Nanobody design against a Novosphingobium phage ABA sandwich domain-containing protein

The target was a phage ABA sandwich domain-containing protein from Novosphingobium, or possibly one domain of it.

Target sequence: MSSTLHIVRKQADGTHEDISLEEWKQAVAGHEGLRLSDGDARQVNPLTHEIITMPNRGGDAEVWREDCQDWIRVFWWSPEGYVSFPAPDAREQEKALSLARSLALRLNAKIYDDAGAETD

Starting nanobody, numbered sequentially along the chain: QLQLVESGGGLVQPGGSLRLSCEASGFIFWIYGMGWYRQAPGKQRELVAFINIFGSTSYADSVKGRFTISRDNAKNTVYLQMNSLRPEDTAIYYCAAFLQSSSGYYEYWGKGTPVTVSS

In silico complex, binder last:
Amino acid sequence: MSSTLHIVRKQADGTHEDISLEEWKQAVAGHEGLRLSDGDARQVNPLTHEIITMPNRGGDAEVWREDCQDWIRVFWWSPEGYVSFPAPDAREQEKALSLARSLALRLNAKIYDDAGAETD
Amino acid sequence: QLQLVESGGGLVQPGGSLRLSCEASGFIFWIYGMGWYRQAPGKQRELVAFINIFGSTSYADSVKGRFTISRDNAKNTVYLQMNSLRPEDTAIYYCAAFLQSSSGYYEYWGKGTPVTVSS
Repeated sequence: MSSTLHIVRKQADGTHEDISLEEWKQAVAGHEGLRLSDGDARQVNPLTHEIITMPNRGGDAEVWREDCQDWIRVFWWSPEGYVSFPAPDAREQEKALSLARSLALRLNAKIYDDAGAETD
Repeated sequence: QLQLVESGGGLVQPGGSLRLSCEASGFIFWIYGMGWYRQAPGKQRELVAFINIFGSTSYADSVKGRFTISRDNAKNTVYLQMNSLRPEDTAIYYCAAFLQSSSGYYEYWGKGTPVTVSS
């Protein structure tokens, strides 16, 4: 099973239509509990202790999490014109997908898995 | 609150295989990196396998080629397939969850499941 989902816009003939960075930023700004991230993401590999910097190309977005009282990066905009996010778990599938579906609707887009299958 | 419950440990002969499972309960499994620690008596805990939120894996040198970590986000479960087991793999194995935030880094640990490799 894929662990990543994608918000992708397609034209009527099925070809990819880019979601621009500016469109994405406006979709993020229109939603409470969602914000653009500042700076590049840093991830500590707990095995090697290496710090990996993941470039923020202007579109990383984070969701407020009440249980940890902190902002968590969840969405990544690609210069190739789509948005990626981790697949929601079974317990949170309805809630987590609700946010992603709202964003997709605003962008006239749909959600696909890594195999290209539509998840709606 | 995130809770982690390990299973699948037991007694096995050298050269054998075991598959550990860890079921997470709580919220939003898909945003946690997951890993397995082990701790033998009198030794420090050692992280032996890690899998990030996108499925990319890392392993300690002592287990490379023998252990495989995987995750099933639909089932809130992470696995450790342990092959070619050796007596030095004897330890309590703990599931761990790692959350990277904008301001911090959080770790959560399970109760552990014992693995004994002995003739």

Every structure and every gain, loss or neutral effect described here was computed rather than measured.

The first mutant combined F98→V + Y105→M in the binder's CDR3, where F98 had packed against target P46 and Y105 had grazed target V44 and P46. Predicted binding was reduced, and the starting design was kept. No reliable pose emerged, and the effects of removing the two aromatic rings could not be separated.

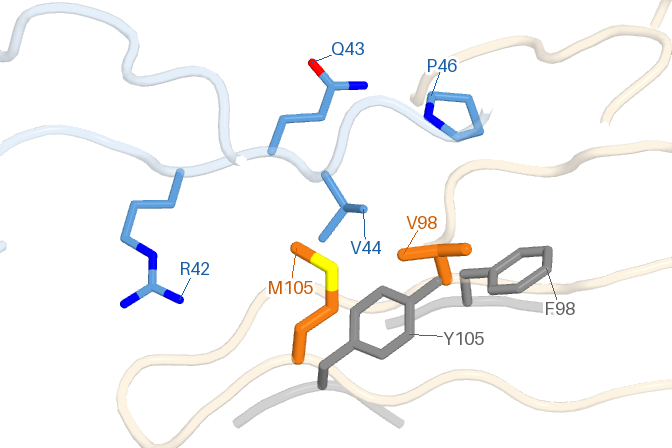
Binder F98→V + Y105→M beside target R42, Q43, V44 and P46, with old side chains gray, new ones orange and target residues blue. Only one of the repeated predictions is pictured each time, with dashes for its possible hydrogen bonds; a bond that most other predictions lack is treated as absent in the text.

Next came F27→Y + F50→Y. In CDR1, F27 had lightly touched target R65, D67, D89 and E92, while F50 in CDR2 had rested on target P46. The pair was predicted to be neutral and was dropped. Both tyrosines kept the old contacts, suggesting room for the added hydroxyls, while contacts elsewhere were both gained and lost.

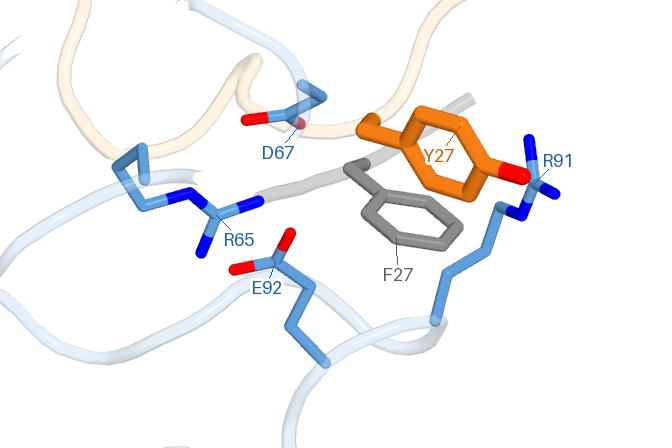
Binder F27→Y near target R65, D67, R91 and E92.

F98→M alone replaced the ring lying against target P46 with a flexible chain. This mutant ranked lower than the starting design and could not be placed with confidence. Methionine is also hydrophobic, so the flat aromatic face, a good partner for proline, was probably what mattered.

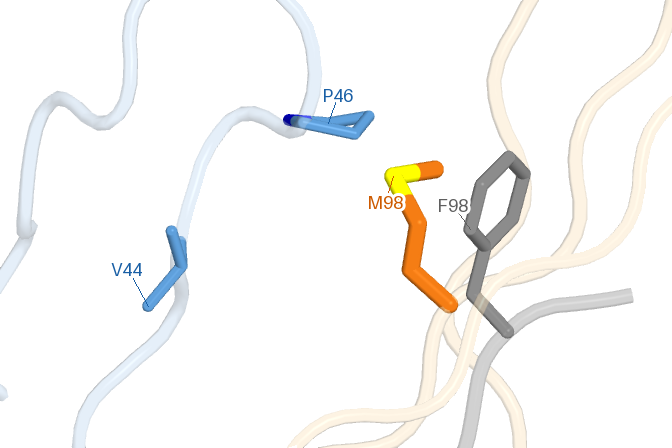
Binder F98→M beside target V44 and P46.

S103→N altered a CDR3 serine that hydrogen-bonded to target D70. Predicted binding was essentially unchanged, and serine stayed. Asparagine preserved the bond and also packed against D70, so one small hydrogen-bond donor apparently served about as well as another.

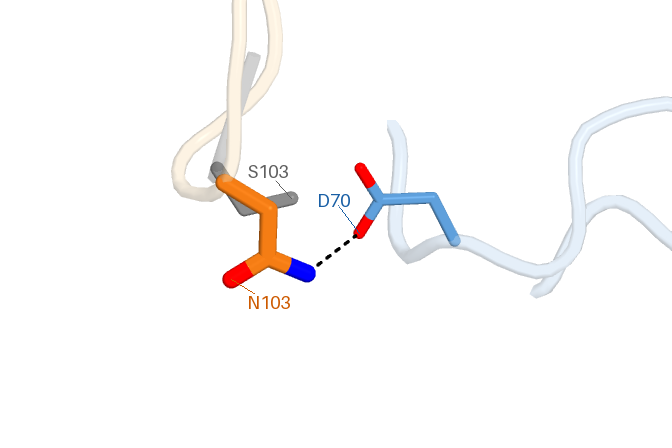
Binder S103→N beside target D70.

F27→I put a branched aliphatic residue in place of the ring that skimmed target R65, D67, D89 and E92. It ranked level with the starting design and was not adopted. The pose shifted: the I27 backbone bonded to target D89, while binder F29 lost its contacts with that residue. Such exchanges may have cancelled out.

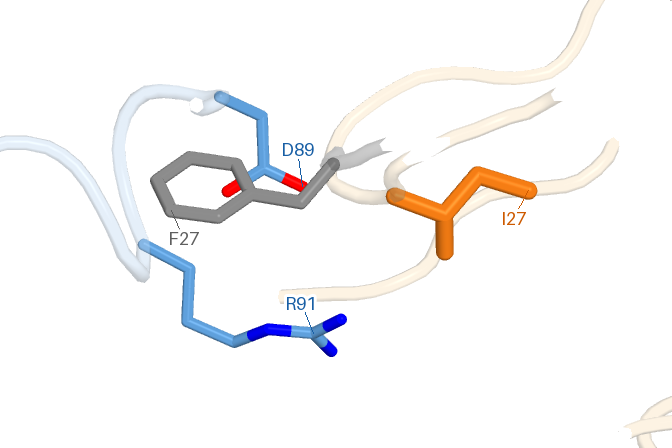
Binder F27→I near target D89 and R91, with the old binder laid onto the new pose.

I28→R + I53→N replaced two isoleucines, I28 in CDR1 against target R65 and E92, and I53 in CDR2 against target W76 and P86. The mutant underperformed the starting design in silico and gave no dependable pose. Repulsion from target R65 or lost hydrophobic packing could have contributed, but neither change was tested alone.

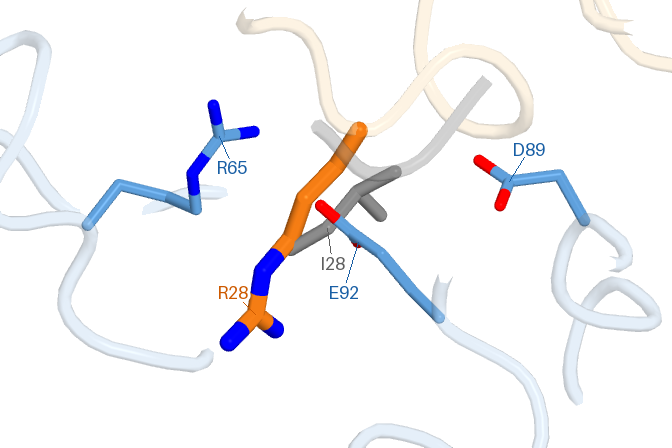
Binder I28→R near target R65, D89 and E92.

S102→M changed a CDR3 residue that hydrogen-bonded to target D70 and paired backbone to backbone with target W71. It was predicted to be deleterious and was discarded. Its binding geometry was uncertain, but methionine lacks the hydroxyl, and its bulk may have disturbed the close approach of the backbones.

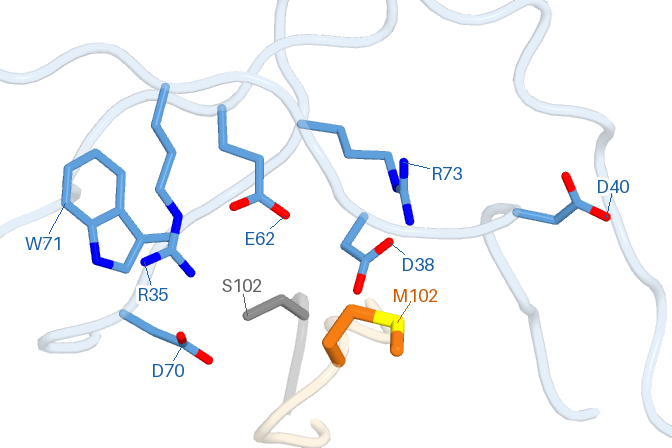
Binder S102→M among target R35, E62, D70, W71 and R73.

F54→E introduced an acid where a CDR2 ring had leaned on target W76. The mutant was predicted to bind worse, leaving the starting design in front. No trustworthy complex was obtained, though placing a charge against a largely nonpolar side chain was a plausible cost.

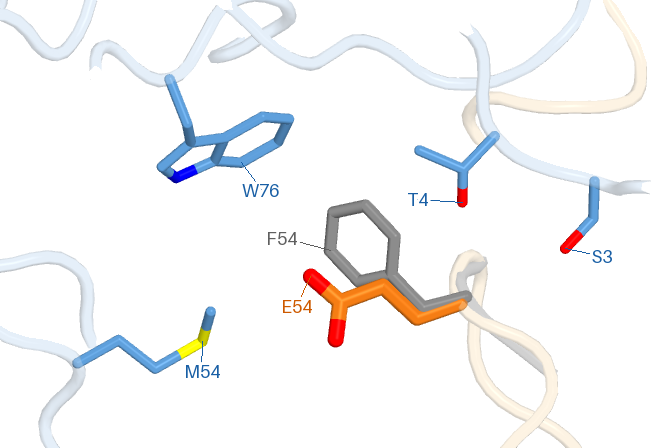
Binder F54→E laid onto the earlier pose, near target S3, T4, M54 and W76.

Y105→L exchanged the CDR3 tyrosine that only brushed target V44 and P46. Predicted binding improved, and this became the best design so far. L105 packed against target P46, binder Q100 gained packing on target R42 and Q43, and binder F54 reached target M54, although CDR1 lost contacts with target R65, D89 and A96. In this background, leucine may have let CDR3 settle more closely along the target strand.

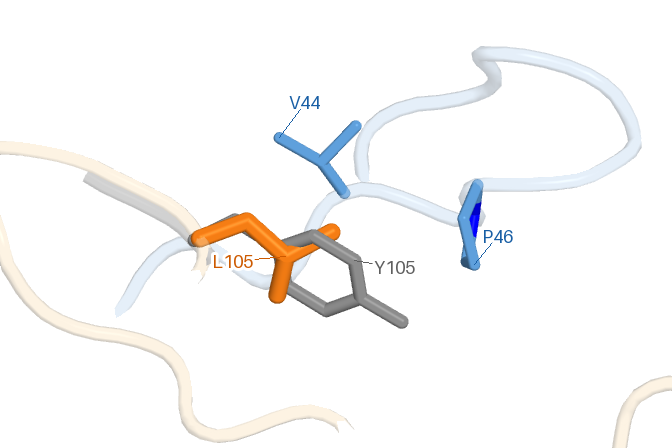
Binder Y105→L beside target V44 and P46.

On that new background, L99→E replaced a CDR3 leucine resting against target I72. Predicted binding was greatly reduced, so leucine was retained. The mutant had no reliable pose, but glutamate would probably have had to shed water against a hydrocarbon surface that could not compensate its charge.

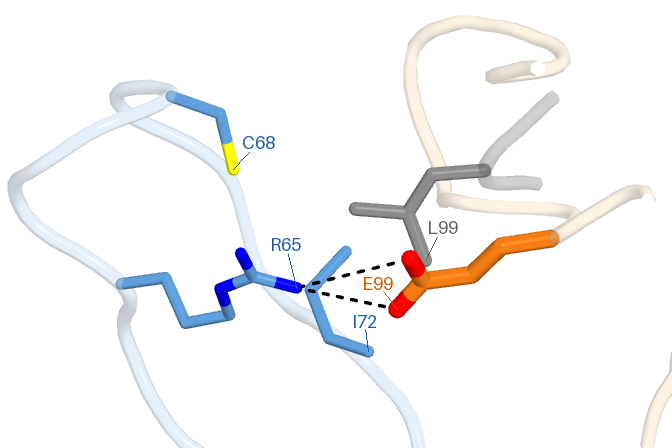
Binder L99→E near target R65, C68 and I72.

W30→E removed a CDR1 tryptophan that, in the best design so far, lay against target S3 and P86 and hydrogen-bonded to the S3 backbone. The mutant ranked higher and was carried forward. E30 kept the bond, touched target S2 and gave up the packing on S3 and P86. A smaller, polar residue may have suited the target's polar N-terminus, though the contacts alone did not explain the gain.

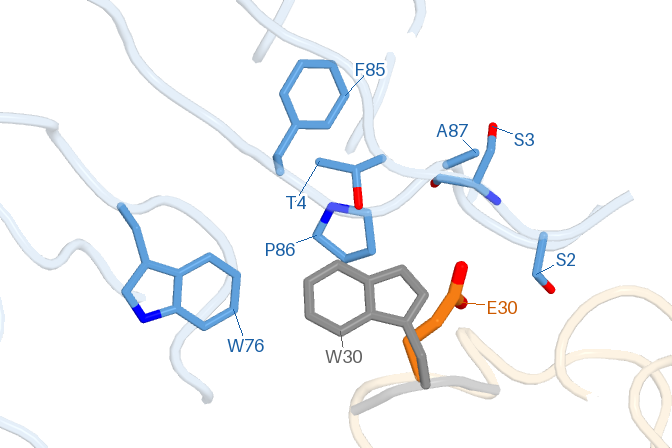
Binder W30→E near target S2, S3, W76 and P86.

I28→T + S101→G followed. Binder I28 had by then been packing against target P86 and P88, and S101 had hydrogen-bonded to target D70. Together the changes were predicted to be beneficial, and both joined L105 and E30 in the best design so far. T28 still met target P86, while G101 only grazed target D70, W71 and I72. The backbones of binder S102 and S103 gained bonds to D70, and S102 recovered the backbone pairing with W71 seen at the start. Glycine's flexibility may have allowed this fit, but neither change could be credited separately.

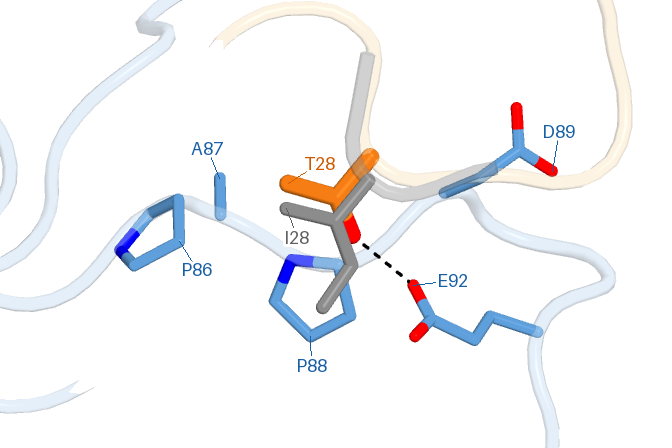
Binder I28→T near target P86, P88, D89 and E92.

S103→R lengthened a residue that bonded to target D70 through both backbone and side chain. The predicted effect was neutral, and the change was not kept. Arginine formed a salt bridge with D70, packed against target W64 and bonded to the target Q69 backbone, but binder G104 lost its backbone bond to D70. That loss, or the cost of ordering a long side chain, may have offset the additions.

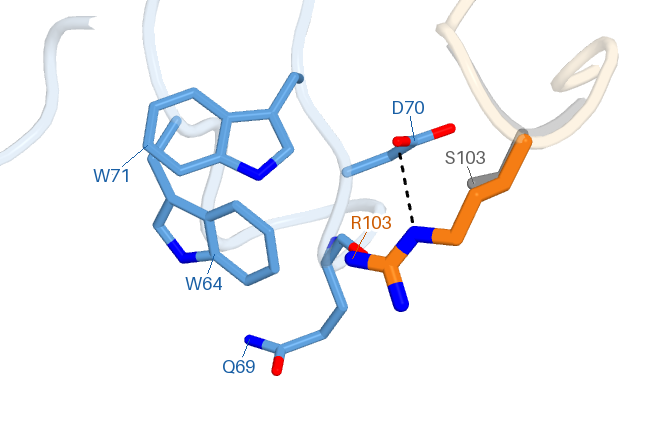
Binder S103→R beside target W64, Q69, D70 and W71.

F54→V shrank the CDR2 residue that now sat against target M54. The mutant ranked about the same as the best design so far, which stayed in place. Valine scarcely reached M54, and binder S102 gained a hydrogen bond to target R35. Given the earlier glutamate result, nonpolar character may have mattered more than size here, although the backgrounds differed.

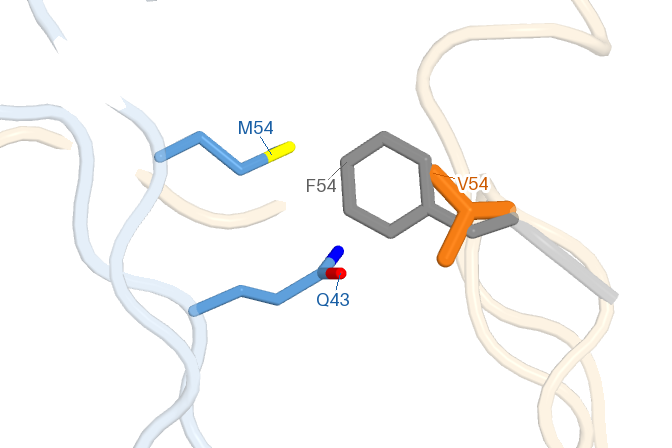
Binder F54→V near target Q43 and M54.

G101→K added a long, positive side chain where glycine had made glancing contact with target D70, W71 and I72. The mutant was predicted to bind far worse and was rejected. It yielded no credible pose. Despite the nearby acid, this part of the loop probably had little room for lysine or depended on a conformation easier for a small residue.

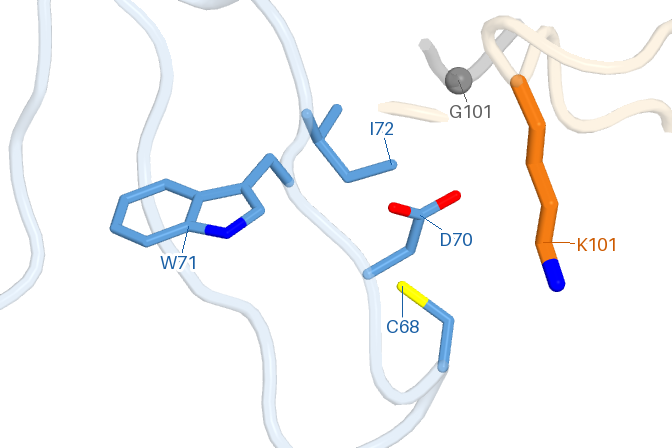
Binder G101→K near target C68, D70, W71 and I72.

I31→L moved the branch point of a CDR1 side chain in contact with target P86. Predicted binding was about unchanged, and isoleucine remained. Leucine made the same contact, suggesting that either aliphatic shape could cover the proline.

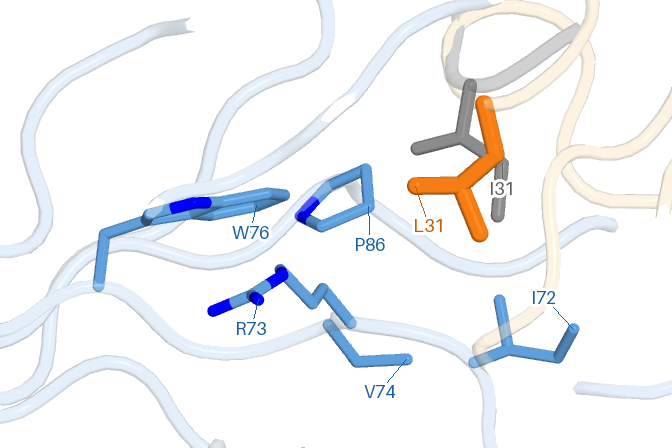
Binder I31→L near target I72, V74, W76 and P86.

L105→Y restored the original tyrosine in place of the leucine on target P46. The reversal was predicted to be neutral, and leucine was kept. Tyrosine now packed against target V44 and bonded to its backbone, and binder S102 bonded to target R35, while contacts elsewhere with target P86, Q43 and D67 disappeared. Leucine's earlier advantage therefore seemed to depend on the surrounding sequence.

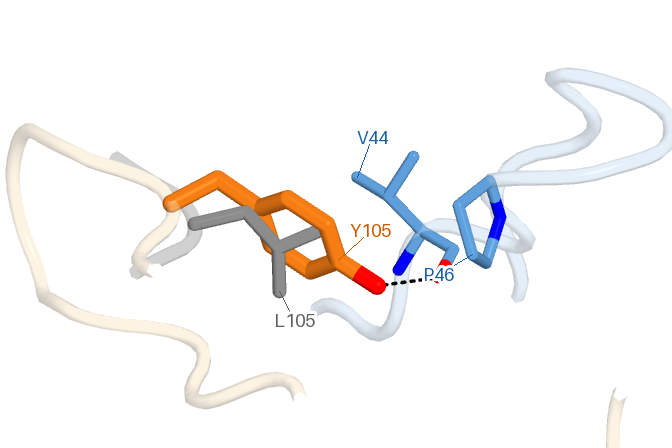
Binder L105→Y beside target V44 and P46.

The best design overall carried I28→T + W30→E + S101→G + Y105→L. It ranked far higher than the starting nanobody, and its interface was modelled with confidence.

Final sequence: QLQLVESGGGLVQPGGSLRLSCEASGFTFEIYGMGWYRQAPGKQRELVAFINIFGSTSYADSVKGRFTISRDNAKNTVYLQMNSLRPEDTAIYYCAAFLQGSSGLYEYWGKGTPVTVSS

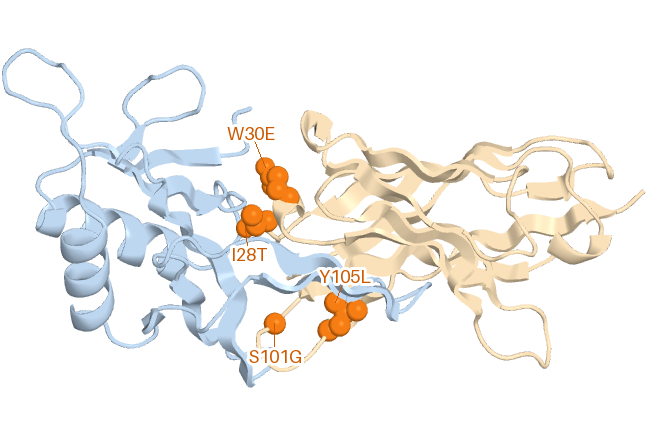
The whole final complex, with the target pale blue, the binder pale orange and side chains that differ from the start as orange spheres.

The predictions favored a binder that covered target P46 and its neighbors with hydrophobic side chains, supplied by binder L47, F50, F98 and L105. Phenylalanine was preferred at 98, whereas 105 ultimately accepted leucine or tyrosine. Hydrogen bonds from binder S58 to target N45 and from binder Q100 to the target V44 backbone bordered this patch. Around target D70, W71 and I72, they favored leucine at binder 99, a very small residue at 101 and serine at 102, with the backbone of 102 to 104 bonding to D70. Position 103 tolerated other hydrogen-bond donors, and binder Y32, Y106 and Y108 bonded to target R65, D70 and D67, respectively.

In CDR1, binder T28 and an aliphatic residue at 31 covered target P86, position 27 was permissive, and glutamate was favored over tryptophan at 30. The predictions argued most strongly against glutamate at binder 99 and lysine at 101, and also against glutamate at 54, methionine at 98 or 102, and the pairs F98→V + Y105→M and I28→R + I53→N.